# Interface mutations in a nanobody against the UPF0102 protein A3I58_02750

## Target and site

The target was A3I58_02750, a UPF0102 family protein from an unclassified member of Candidatus Peregrinibacteria. The sequence used may be a single domain of it.

Target sequence: MDKIKIGKIGESHAEQFLSSQSYEIIAKNFYCRYGEIDLIAVDFLNSRELVFVEVKTRTGDEFGEPEESVHYKKRQHILKTALHFMNISMKKAPRSWRVDVIAVKLDSQNRLKEIRHLKNIFNGN

The binder was a nanobody, a single antibody domain that contacts its target mainly through three loops, CDR1 to CDR3. Residues in both proteins are numbered sequentially along the chains shown.

Starting nanobody sequence: QVQLQESGGGLVQAGGSLRLSCAASERVFRYNAAGWFRQAPGREREFLAQISASGRRTYYAESVKDRTTISRDNAKNTVYLEMNNLNADDTGIYFCAAAIYGRLSNPDEYDYWGQGTQVTVSS

Predicted complex (target, then binder):
């Protein structure tokens, strides 16, 4: 219950942040049999890339995985889910695309304390 | 595959209004920005308006923005175009189109197209 609320608060902050940075949010909580992607957006600030966003929300930062990392199995699910999204929603291959992480830190009253945007976390070239 | 179908065309008197609908065959259409274009005889397709996937942002060609409204209802998989104060220059075939990328006025960047609906403005 509380984890679901915290996650939704974090996603709302990530959505607002991206929108303030000239991103266009095109989908939220996209599901398929391979997994889930928290936000899907187009980056109009820099490159007109299609961006698949994982949102990590924490109320502290003393334990857990580094904000920049995504567990290997989660990475594979994100990749398969992103490919599925592109296959069903686009007729042509995308111009370019990437996976980002937005790390949201909340205080003890669930107010925004810090937000970080970690771009292109699956830099495979 | 997404199929788009326009409706609401026909004969309209000068000074009147048109209200067009574009129905999509698939719910994945809601992830696409949607646009309206028109084509007069002997001319290239002209961008009129685009609406973002969420419906929160709209973009209009300068020539029509003061009399044109684009909207969408994602629950119905439908996008609408309303245009007022029509004149003879508004005669043409009106097309609905869709693309993942928003802020597009170039027809070549749209993935899906309807067959078009004729609008004829008479004096």
């Amino acid at each position: 219950m509380d984890k679901i609320k915290i996650g939704k608060i974090g996603e709302s902050h990530a959505e607002q942040f991206l929108s303030s940075q000239s991103y266009e949010i095109i989908a939220k909580n996209f599901y398929c049999r391979y997994g889930e992607i928290d936000l899907i957006a187009v980056d109009f600030l820099n490159s007109r890339e299609l961006v698949f966003v994982e949102v990590k929300t924490r109320t502290g930062d003393e334990f857990g995985e580094p904000e920049e990392s995504v567990h290997y199995k989660k990475r594979q699910h994100i990749l398969k889910t992103a490919l599925h999204f592109m296959n069903i929603s686009m007729k042509k291959a995308p111009r370019s695309w990437r996976v980002d992480v937005i790390a949201v830190k909340l205080d003890s009253q669930n107010r925004l304390k810090e937000i970080r945007h970690l771009k292109n976390i699956f830099n495979g070239n | 595959q997404v199929q788009l179908q326009e409706s609401g065309g026909g004969l309209v008197q000068a000074g009147g209004s048109l209200r067009l609908s574009c129905a999509a065959s698939e719910r994945v259409f809601r992830y696409n920005a949607a646009g309206w274009f028109r084509q007069a005889p002997g001319r290239e397709r002209e961008f009129l308006a685009q609406i973002s996937a969420s419906g929160r942002r709209t973009y209009y060609a300068e020539s029509v923005k003061d009399r044109t409204t684009i909207s969408r209802d994602n629950a119905k998989n439908t996008v609408y175009l309303e245009m007022n104060n029509l004149n003879a220059d508004d005669t043409g075939i009106y097309f609905c189109a869709a693309a993942i990328y928003g802020r597009l006025s170039n027809p070549d960047e749209y993935d899906y197209w309807g067959q078009g609906t004729q609008v004829t403005v008479s004096s």

Every verdict on binding below came from a computed estimate of the interface; the structures were models too, and nothing was measured.

The modelled site combined a greasy patch with charged surroundings. Target I26, A27, F30, V42 and L50 lay on strands, F85 and I88 on helices, and F44 and M90 in loops. Around them were the acids E15, E24 and E49 and the bases R48, K91 and K92.

In the starting model, CDR1 residues V28 and Y31 covered I88, A27, F30 and F85 of the target. In CDR2, S52 and R57 engaged target E24, A53 sat against I26, and R56 paired with E15. In CDR3, I100 and Y101 occupied the greasy patch, R103 lay against F44, E109 paired with R95, and D108, D111 and Y112 met the lysines. This nanobody was the first parent sequence.

## S52R

The mutation replaced a small CDR2 serine that hydrogen-bonded to target E24 and rested against it. Note on S52R: predicted binding went down. In the model, R52 still lay against E24 and also reached F44, but the hydrogen bond was gone. Elsewhere, D108 and D111 lost their contacts with target K92 and K91. Those losses may have outweighed the attraction expected between arginine and an acid. The parent sequence was retained.

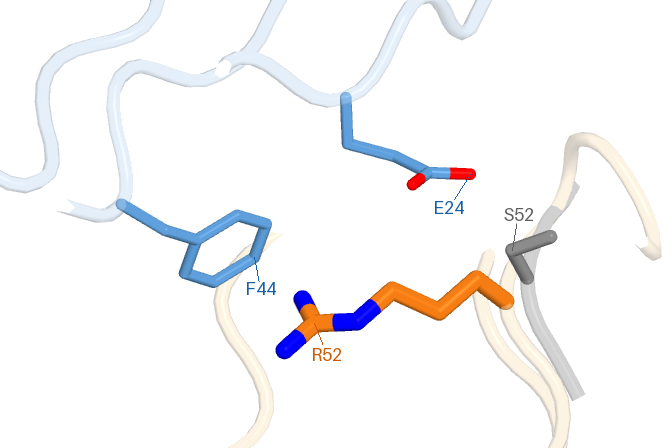
Close-up of S52R with target residues E24 and F44; the old side chain is gray, the new one orange and the target blue. Throughout, dashed lines are the polar contacts of just the one model drawn; some don't hold up in repeat predictions, and the text doesn't count them.

## S54D + R56W

Both mutations fell in CDR2. S54 was only marginally in contact with target E24 and I25, while R56 formed a salt bridge with E15. The mutant with S54D + R56W should bind the target less avidly than the parent sequence, according to the prediction. D54 remained marginal, near I25, and W56 held no steady contact. Tryptophan carries no charge to pair with E15, a plausible cause, although the pair was not separated. The parent sequence was unchanged.

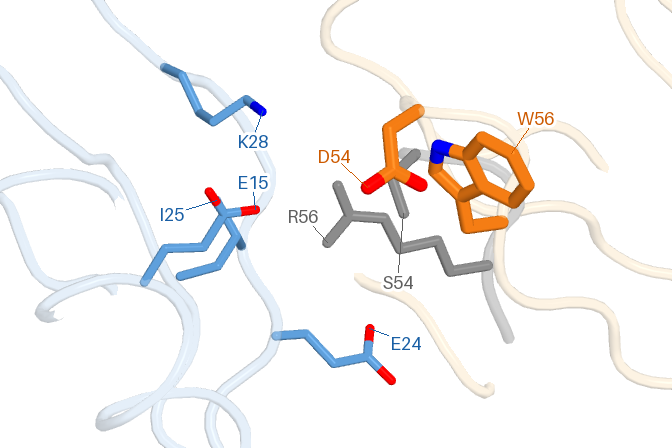
Close-up of S54D and R56W with target residues E15, E24, I25 and K28.

## R30Y

R30, in CDR1, sat at the edge of the interface, just grazing target I26. Binding was evaluated computationally for R30Y, which was predicted to hurt binding. Y30 grazed the same isoleucine. Nearby, V28 lost its contact with target I88 while Y31 gained one with S89. These small shifts do not clearly explain the result, and the parent sequence stayed in place.

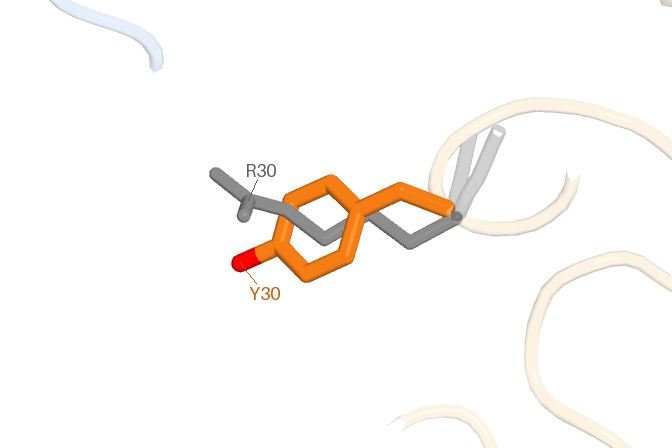
Close-up of R30Y, where no target residue is close enough to be drawn.

## Y101I

Y101, in CDR3, lay against target V42, R48, M90 and R95, and its side chain hydrogen-bonded to the backbone of R95. Note on Y101I: predicted binding went down. I101 kept V42 and R48 and added L50, but lost M90, R95 and the hydrogen bond. D108 and D111 also lost their lysine contacts. The smaller, nonpolar side chain probably could not replace all that tyrosine provided. The parent sequence was kept.

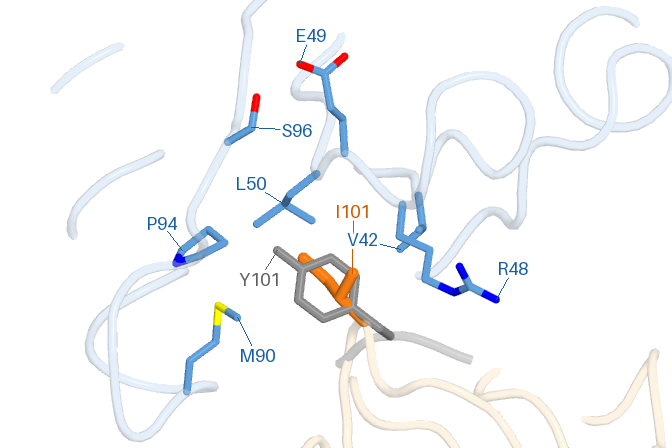
Close-up of Y101I with target residues V42, R48, E49, L50, M90, P94 and S96.

## R56Y

This mutation changed the CDR2 arginine paired with target E15, this time alone. The mutant with R56Y should, by prediction, bind the target less avidly than the parent sequence. The model did not place Y56 reliably, so its contacts cannot be read. Tyrosine is normally uncharged and cannot restore the salt bridge, which is the likeliest reason. The parent sequence remained as it was.

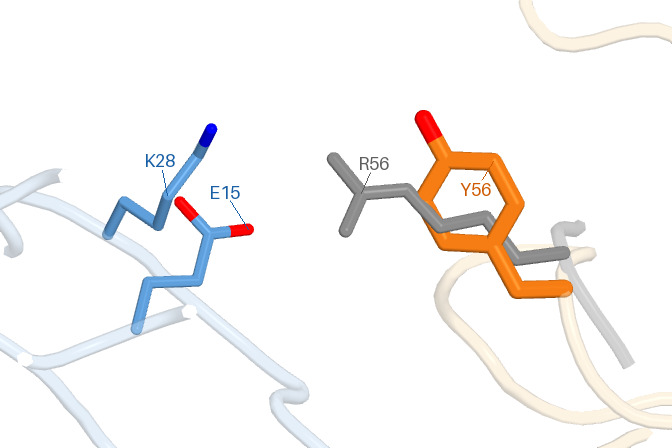
Close-up of R56Y with target residues E15 and K28.

## R103M

R103, in CDR3, lay against the ring of target F44. Binding was evaluated computationally for R103M, which was predicted to hurt binding. M103 kept F44 and added R48. Other contacts appeared too: Y31 met target S89, the S54 backbone hydrogen-bonded to E24, and the Y101 side chain bonded to the backbone of S96. The contacts therefore do not explain the decline. The parent sequence was not replaced.

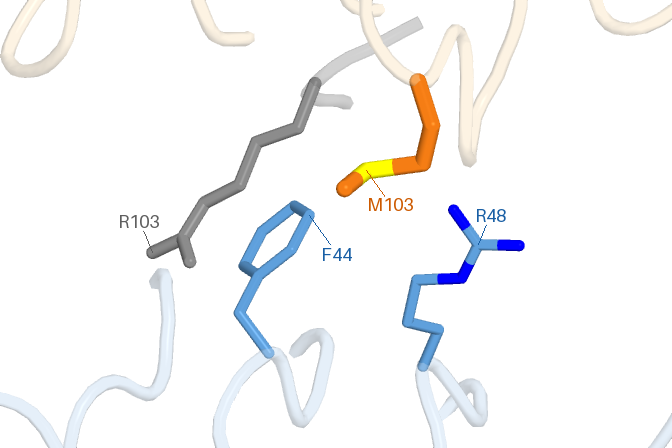
Close-up of R103M with target residues F44 and R48, the old binder laid onto the new pose.

## A53P

A53, in CDR2, was a small residue resting against target I26. Note on A53P: predicted binding went down, and by a large margin. The position of P53 could not be modelled with confidence. Proline stiffens the backbone, which may have disturbed the loop at this close contact. The parent sequence was retained.

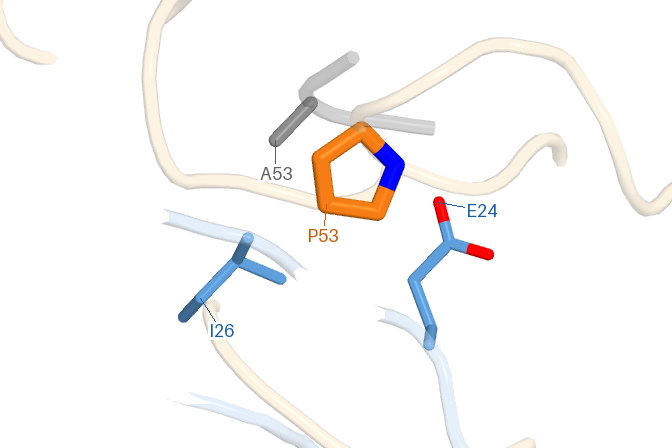
Close-up of A53P with target residues E24 and I26.

## Y101P

Proline was next placed at position 101, where the parent tyrosine touched target V42, R48, M90 and R95 and hydrogen-bonded to the backbone of R95. The mutant with Y101P should bind the target far less avidly than the parent sequence, as predicted. No reliable placement emerged for P101. A small, rigid proline probably could neither fill the tyrosine's place nor leave the loop its shape. The parent sequence was unchanged.

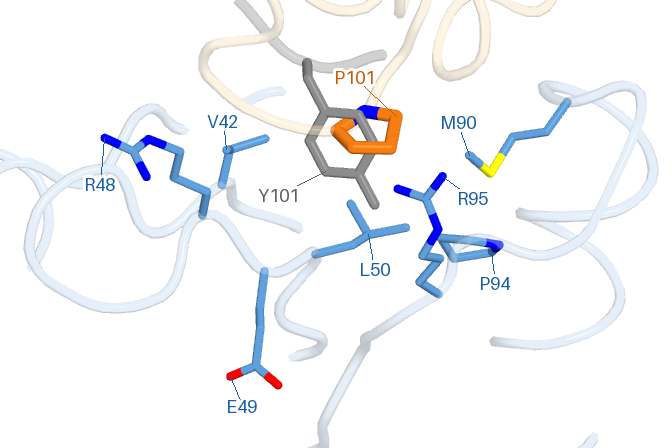
Close-up of Y101P with target residues V42, R48, E49, L50, M90, P94 and R95.

## N32Q + S52T

N32, in CDR1, was at the fringe of target S89. S52, in CDR2, hydrogen-bonded to E24 and rested against it. Binding was evaluated computationally for N32Q + S52T, which was predicted to help binding. The Q32 side chain hydrogen-bonded to the backbone of S89, and V28 also met S89. T52 stayed against E24 without the hydrogen bond. Glutamine's longer polar side chain may have reached what asparagine did not, but the two effects were not isolated. Both mutations were carried into a new parent sequence.

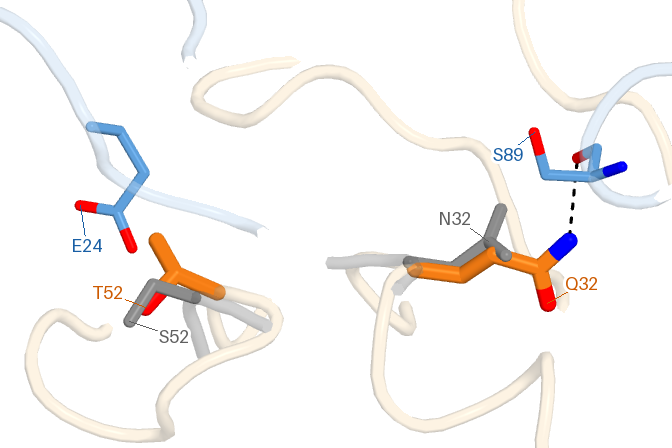
Close-up of N32Q and S52T with target residues E24 and S89.

## I100M

In the new parent sequence, CDR3 residue I100 was buried against target L50, S89 and M90. Note on I100M: predicted binding went down sharply. M100 was still surrounded by greasy residues, touching I26, F85, S89 and M90, though no longer L50. Losing one neighbor while gaining others does not account for so large a drop. The parent sequence kept I100.

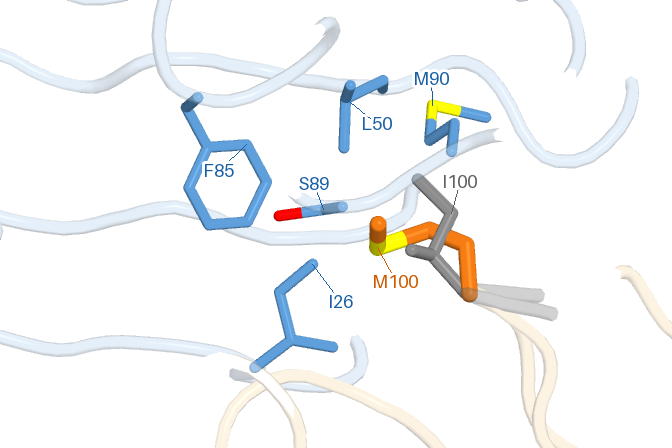
Close-up of I100M with target residues I26, L50, F85, S89 and M90.

## S54H + D111Y

S54, in CDR2, only skimmed target E24, while D111, in CDR3, rested against M90 and K91. The mutant with S54H + D111Y should, on the computed estimate, bind the target less avidly than the parent sequence. H54 gained contacts with I25 and I26 and a hydrogen bond to the backbone of A27. Y111 touched K91 and K92, and E109 paired with R95, but V28 lost S89. Removing an acid beside the lysines may have cost more than the new contacts returned, though the mutations were not separated. The parent sequence stood.

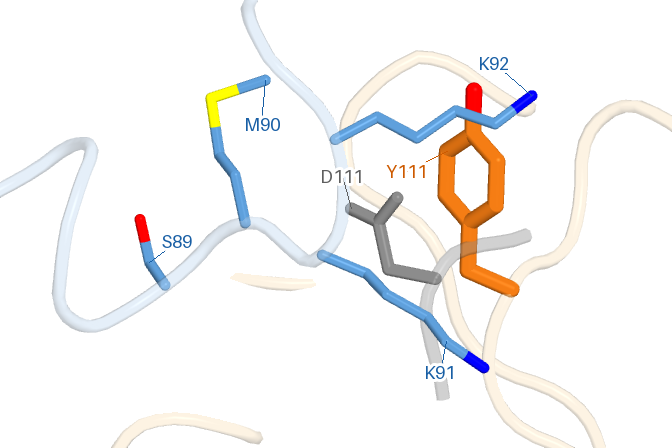
Close-up of D111Y with target residues S89, M90, K91 and K92.

## V28I

V28, in CDR1, lay against target I88 and S89. Binding was evaluated computationally for V28I, which was predicted neither to help nor to hurt binding. I28 touched the same two residues. Valine and isoleucine are both greasy and similar in shape, so the extra carbon apparently made little difference. The parent sequence was left with V28.

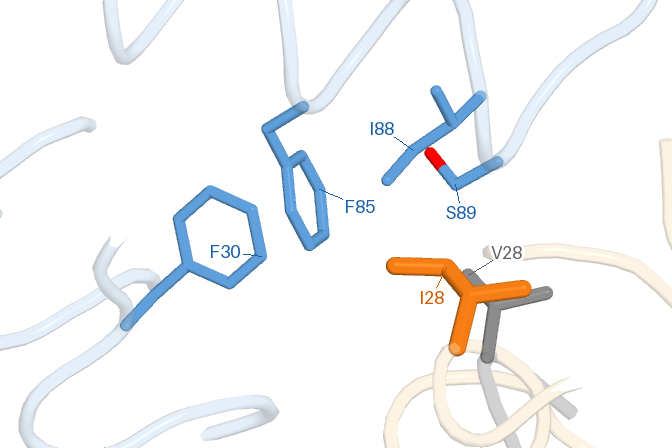
Close-up of V28I with target residues F30, F85, I88 and S89.

## Y101L

In the current parent sequence, Y101 touched target V42, R48 and M90; its earlier hydrogen bond to R95 was no longer modelled. Note on Y101L: predicted binding went up. L101 kept V42 and M90 but released R48. A greasy side chain suits those greasy neighbors, and L101 kept the M90 contact that I101 had lost, which may be why the two differed. They were, however, tested in different parents. L101 entered the new parent sequence.

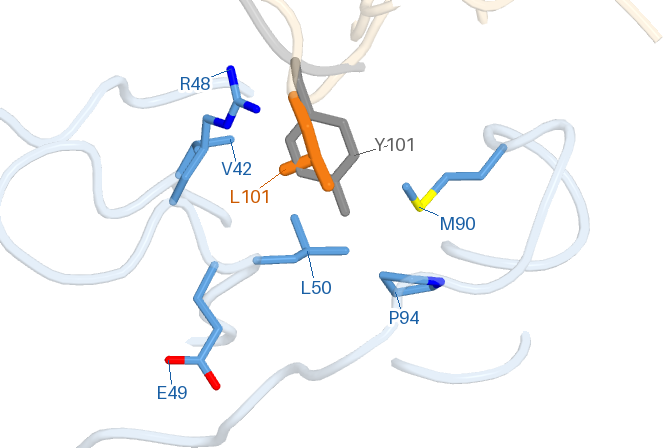
Close-up of Y101L with target residues V42, R48, E49, L50, M90 and P94.

## I100L + Y112R

I100 lay against target F85, S89 and M90, while the Y112 side chain hydrogen-bonded to the backbone of K91 and rested against that lysine. The mutant with I100L + Y112R was predicted to bind the target far less avidly than the parent sequence. L100 remained in greasy surroundings, touching I26, L50, F85 and M90. R112 put a positive charge close to that of K91, a likely penalty, but the share of each mutation is unknown. The parent sequence was kept.

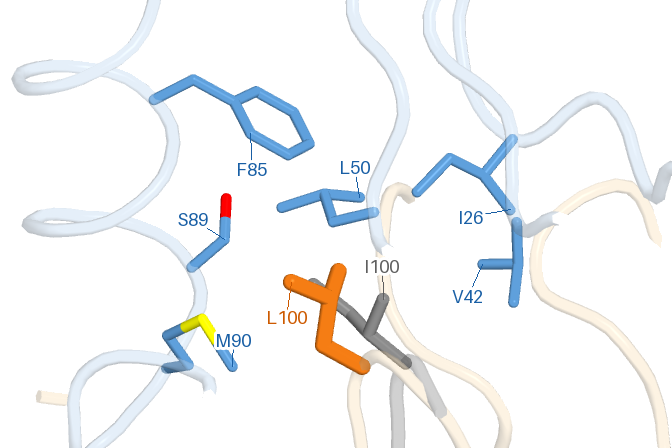
Close-up of I100L with target residues I26, V42, L50, F85, S89 and M90.

## G102Y

G102, in CDR3, has no side chain and made no steady contact with the target. Binding was evaluated computationally for G102Y, which was predicted to help binding. Y102 hydrogen-bonded to target E24 and lay against E24 and F44. The L101 backbone also hydrogen-bonded to R48, while R103 left F44 and moved near the like-charged R48. Tyrosine's polar group and aromatic ring plausibly suited this mixed surface, outweighing the charge clash. Y102 joined the parent sequence.

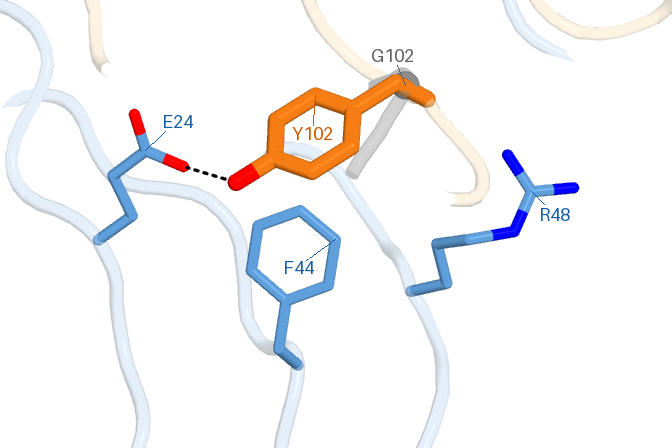
Close-up of G102Y with target residues E24, F44 and R48.

## L101F + Y102A

Both positions were in CDR3. L101 touched target V42, E49, L50 and M90, with a backbone hydrogen bond to R48; Y102 engaged E24 and F44. Note on L101F + Y102A: predicted binding went down. F101 touched V42, R48, L50, M90 and P94 but lacked the backbone bond. A102 was barely within reach of F44, and R103 returned to that ring. Alanine cannot replace tyrosine's polar and aromatic contacts, a probable factor, though F101 was not tested alone. The parent sequence was unchanged.

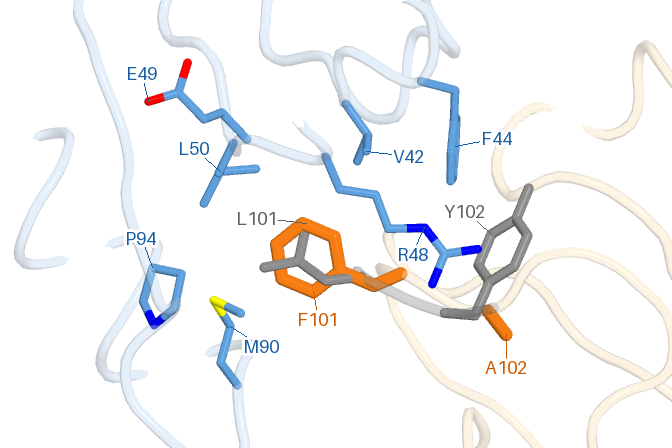
Close-up of L101F and Y102A with target residues V42, F44, R48, E49, L50, M90 and P94.

## A33K + E109I

A33, in CDR1, was at the margin of target E24, and E109, in CDR3, formed a salt bridge with R48. The mutant with A33K + E109I should bind the target far less avidly than the parent sequence, the prediction indicated. Neither new side chain was placed with confidence. Isoleucine cannot pair with R48, which probably contributed, but the effect of K33 remains unresolved. The parent sequence was retained.

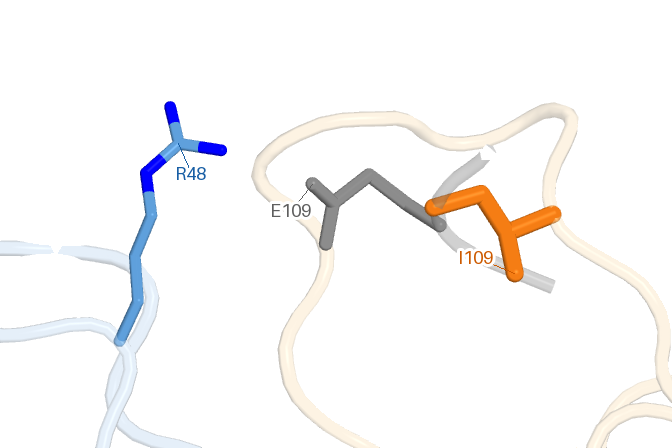
Close-up of E109I with target residue R48.

## Y31V + R103Y

Y31, in CDR1, covered target A27, F30 and F85, while R103 lay against the like-charged R48. Binding was evaluated computationally for Y31V + R103Y, which was predicted to hurt binding badly. V31 kept only F85. Y103 moved to F44, Y102 lost that ring, and the L101 backbone lost its bond to R48. The smaller valine covered less greasy surface, a likely contributor, but the mutations were not separated. The parent sequence stayed as it was.

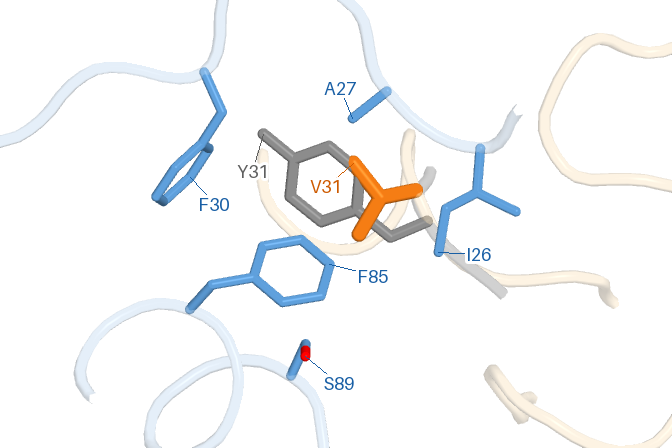
Close-up of Y31V with target residues I26, A27, F30, F85 and S89.

## Final sequence

The last parent sequence was the best design overall. It carried N32Q, S52T, Y101L and G102Y, and was predicted to bind far better than the starting nanobody.

Final nanobody sequence: QVQLQESGGGLVQAGGSLRLSCAASERVFRYQAAGWFRQAPGREREFLAQITASGRRTYYAESVKDRTTISRDNAKNTVYLEMNNLNADDTGIYFCAAAILYRLSNPDEYDYWGQGTQVTVSS

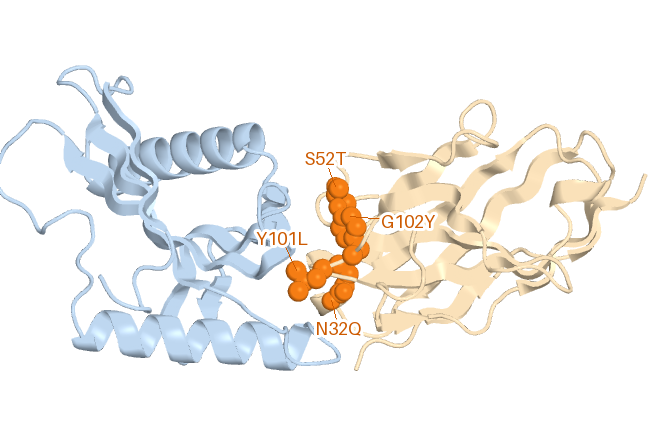
The whole final complex, target pale blue and binder pale orange, with the side chains that differ from the start shown as orange spheres.

## What this target wants from a binder

The predictions favored a greasy core with polar and charged contacts around it. Binder position 100 seemed to need isoleucine: methionine was predicted to be far worse, and leucine also failed, though alongside Y112R. Position 101 favored leucine against target V42, L50 and M90. Isoleucine and proline fared worse there, while phenylalanine was tried only with Y102A. In CDR1, Y31 covered A27, F30 and F85, and position 28 accepted either valine or isoleucine.

Around that core, tyrosine at position 102 suited target E24 and F44. Arginine at position 56 matched E15, and both aromatic replacements were predicted to be worse, one of them tested together with S54D. E109 paired with R48 in the final model, and D111 and Y112 met K91; mutations there accompanied losses but were never tested alone. Q32 and T52 were favored only as a pair, whereas arginine at position 52 was not.

The predictions advise against proline at positions 53 and 101. They also suggest caution about removing charges that face an opposite charge, or adding positive charge beside K91. R103 is less clear: its replacements were disfavored, yet its contacts do not show why.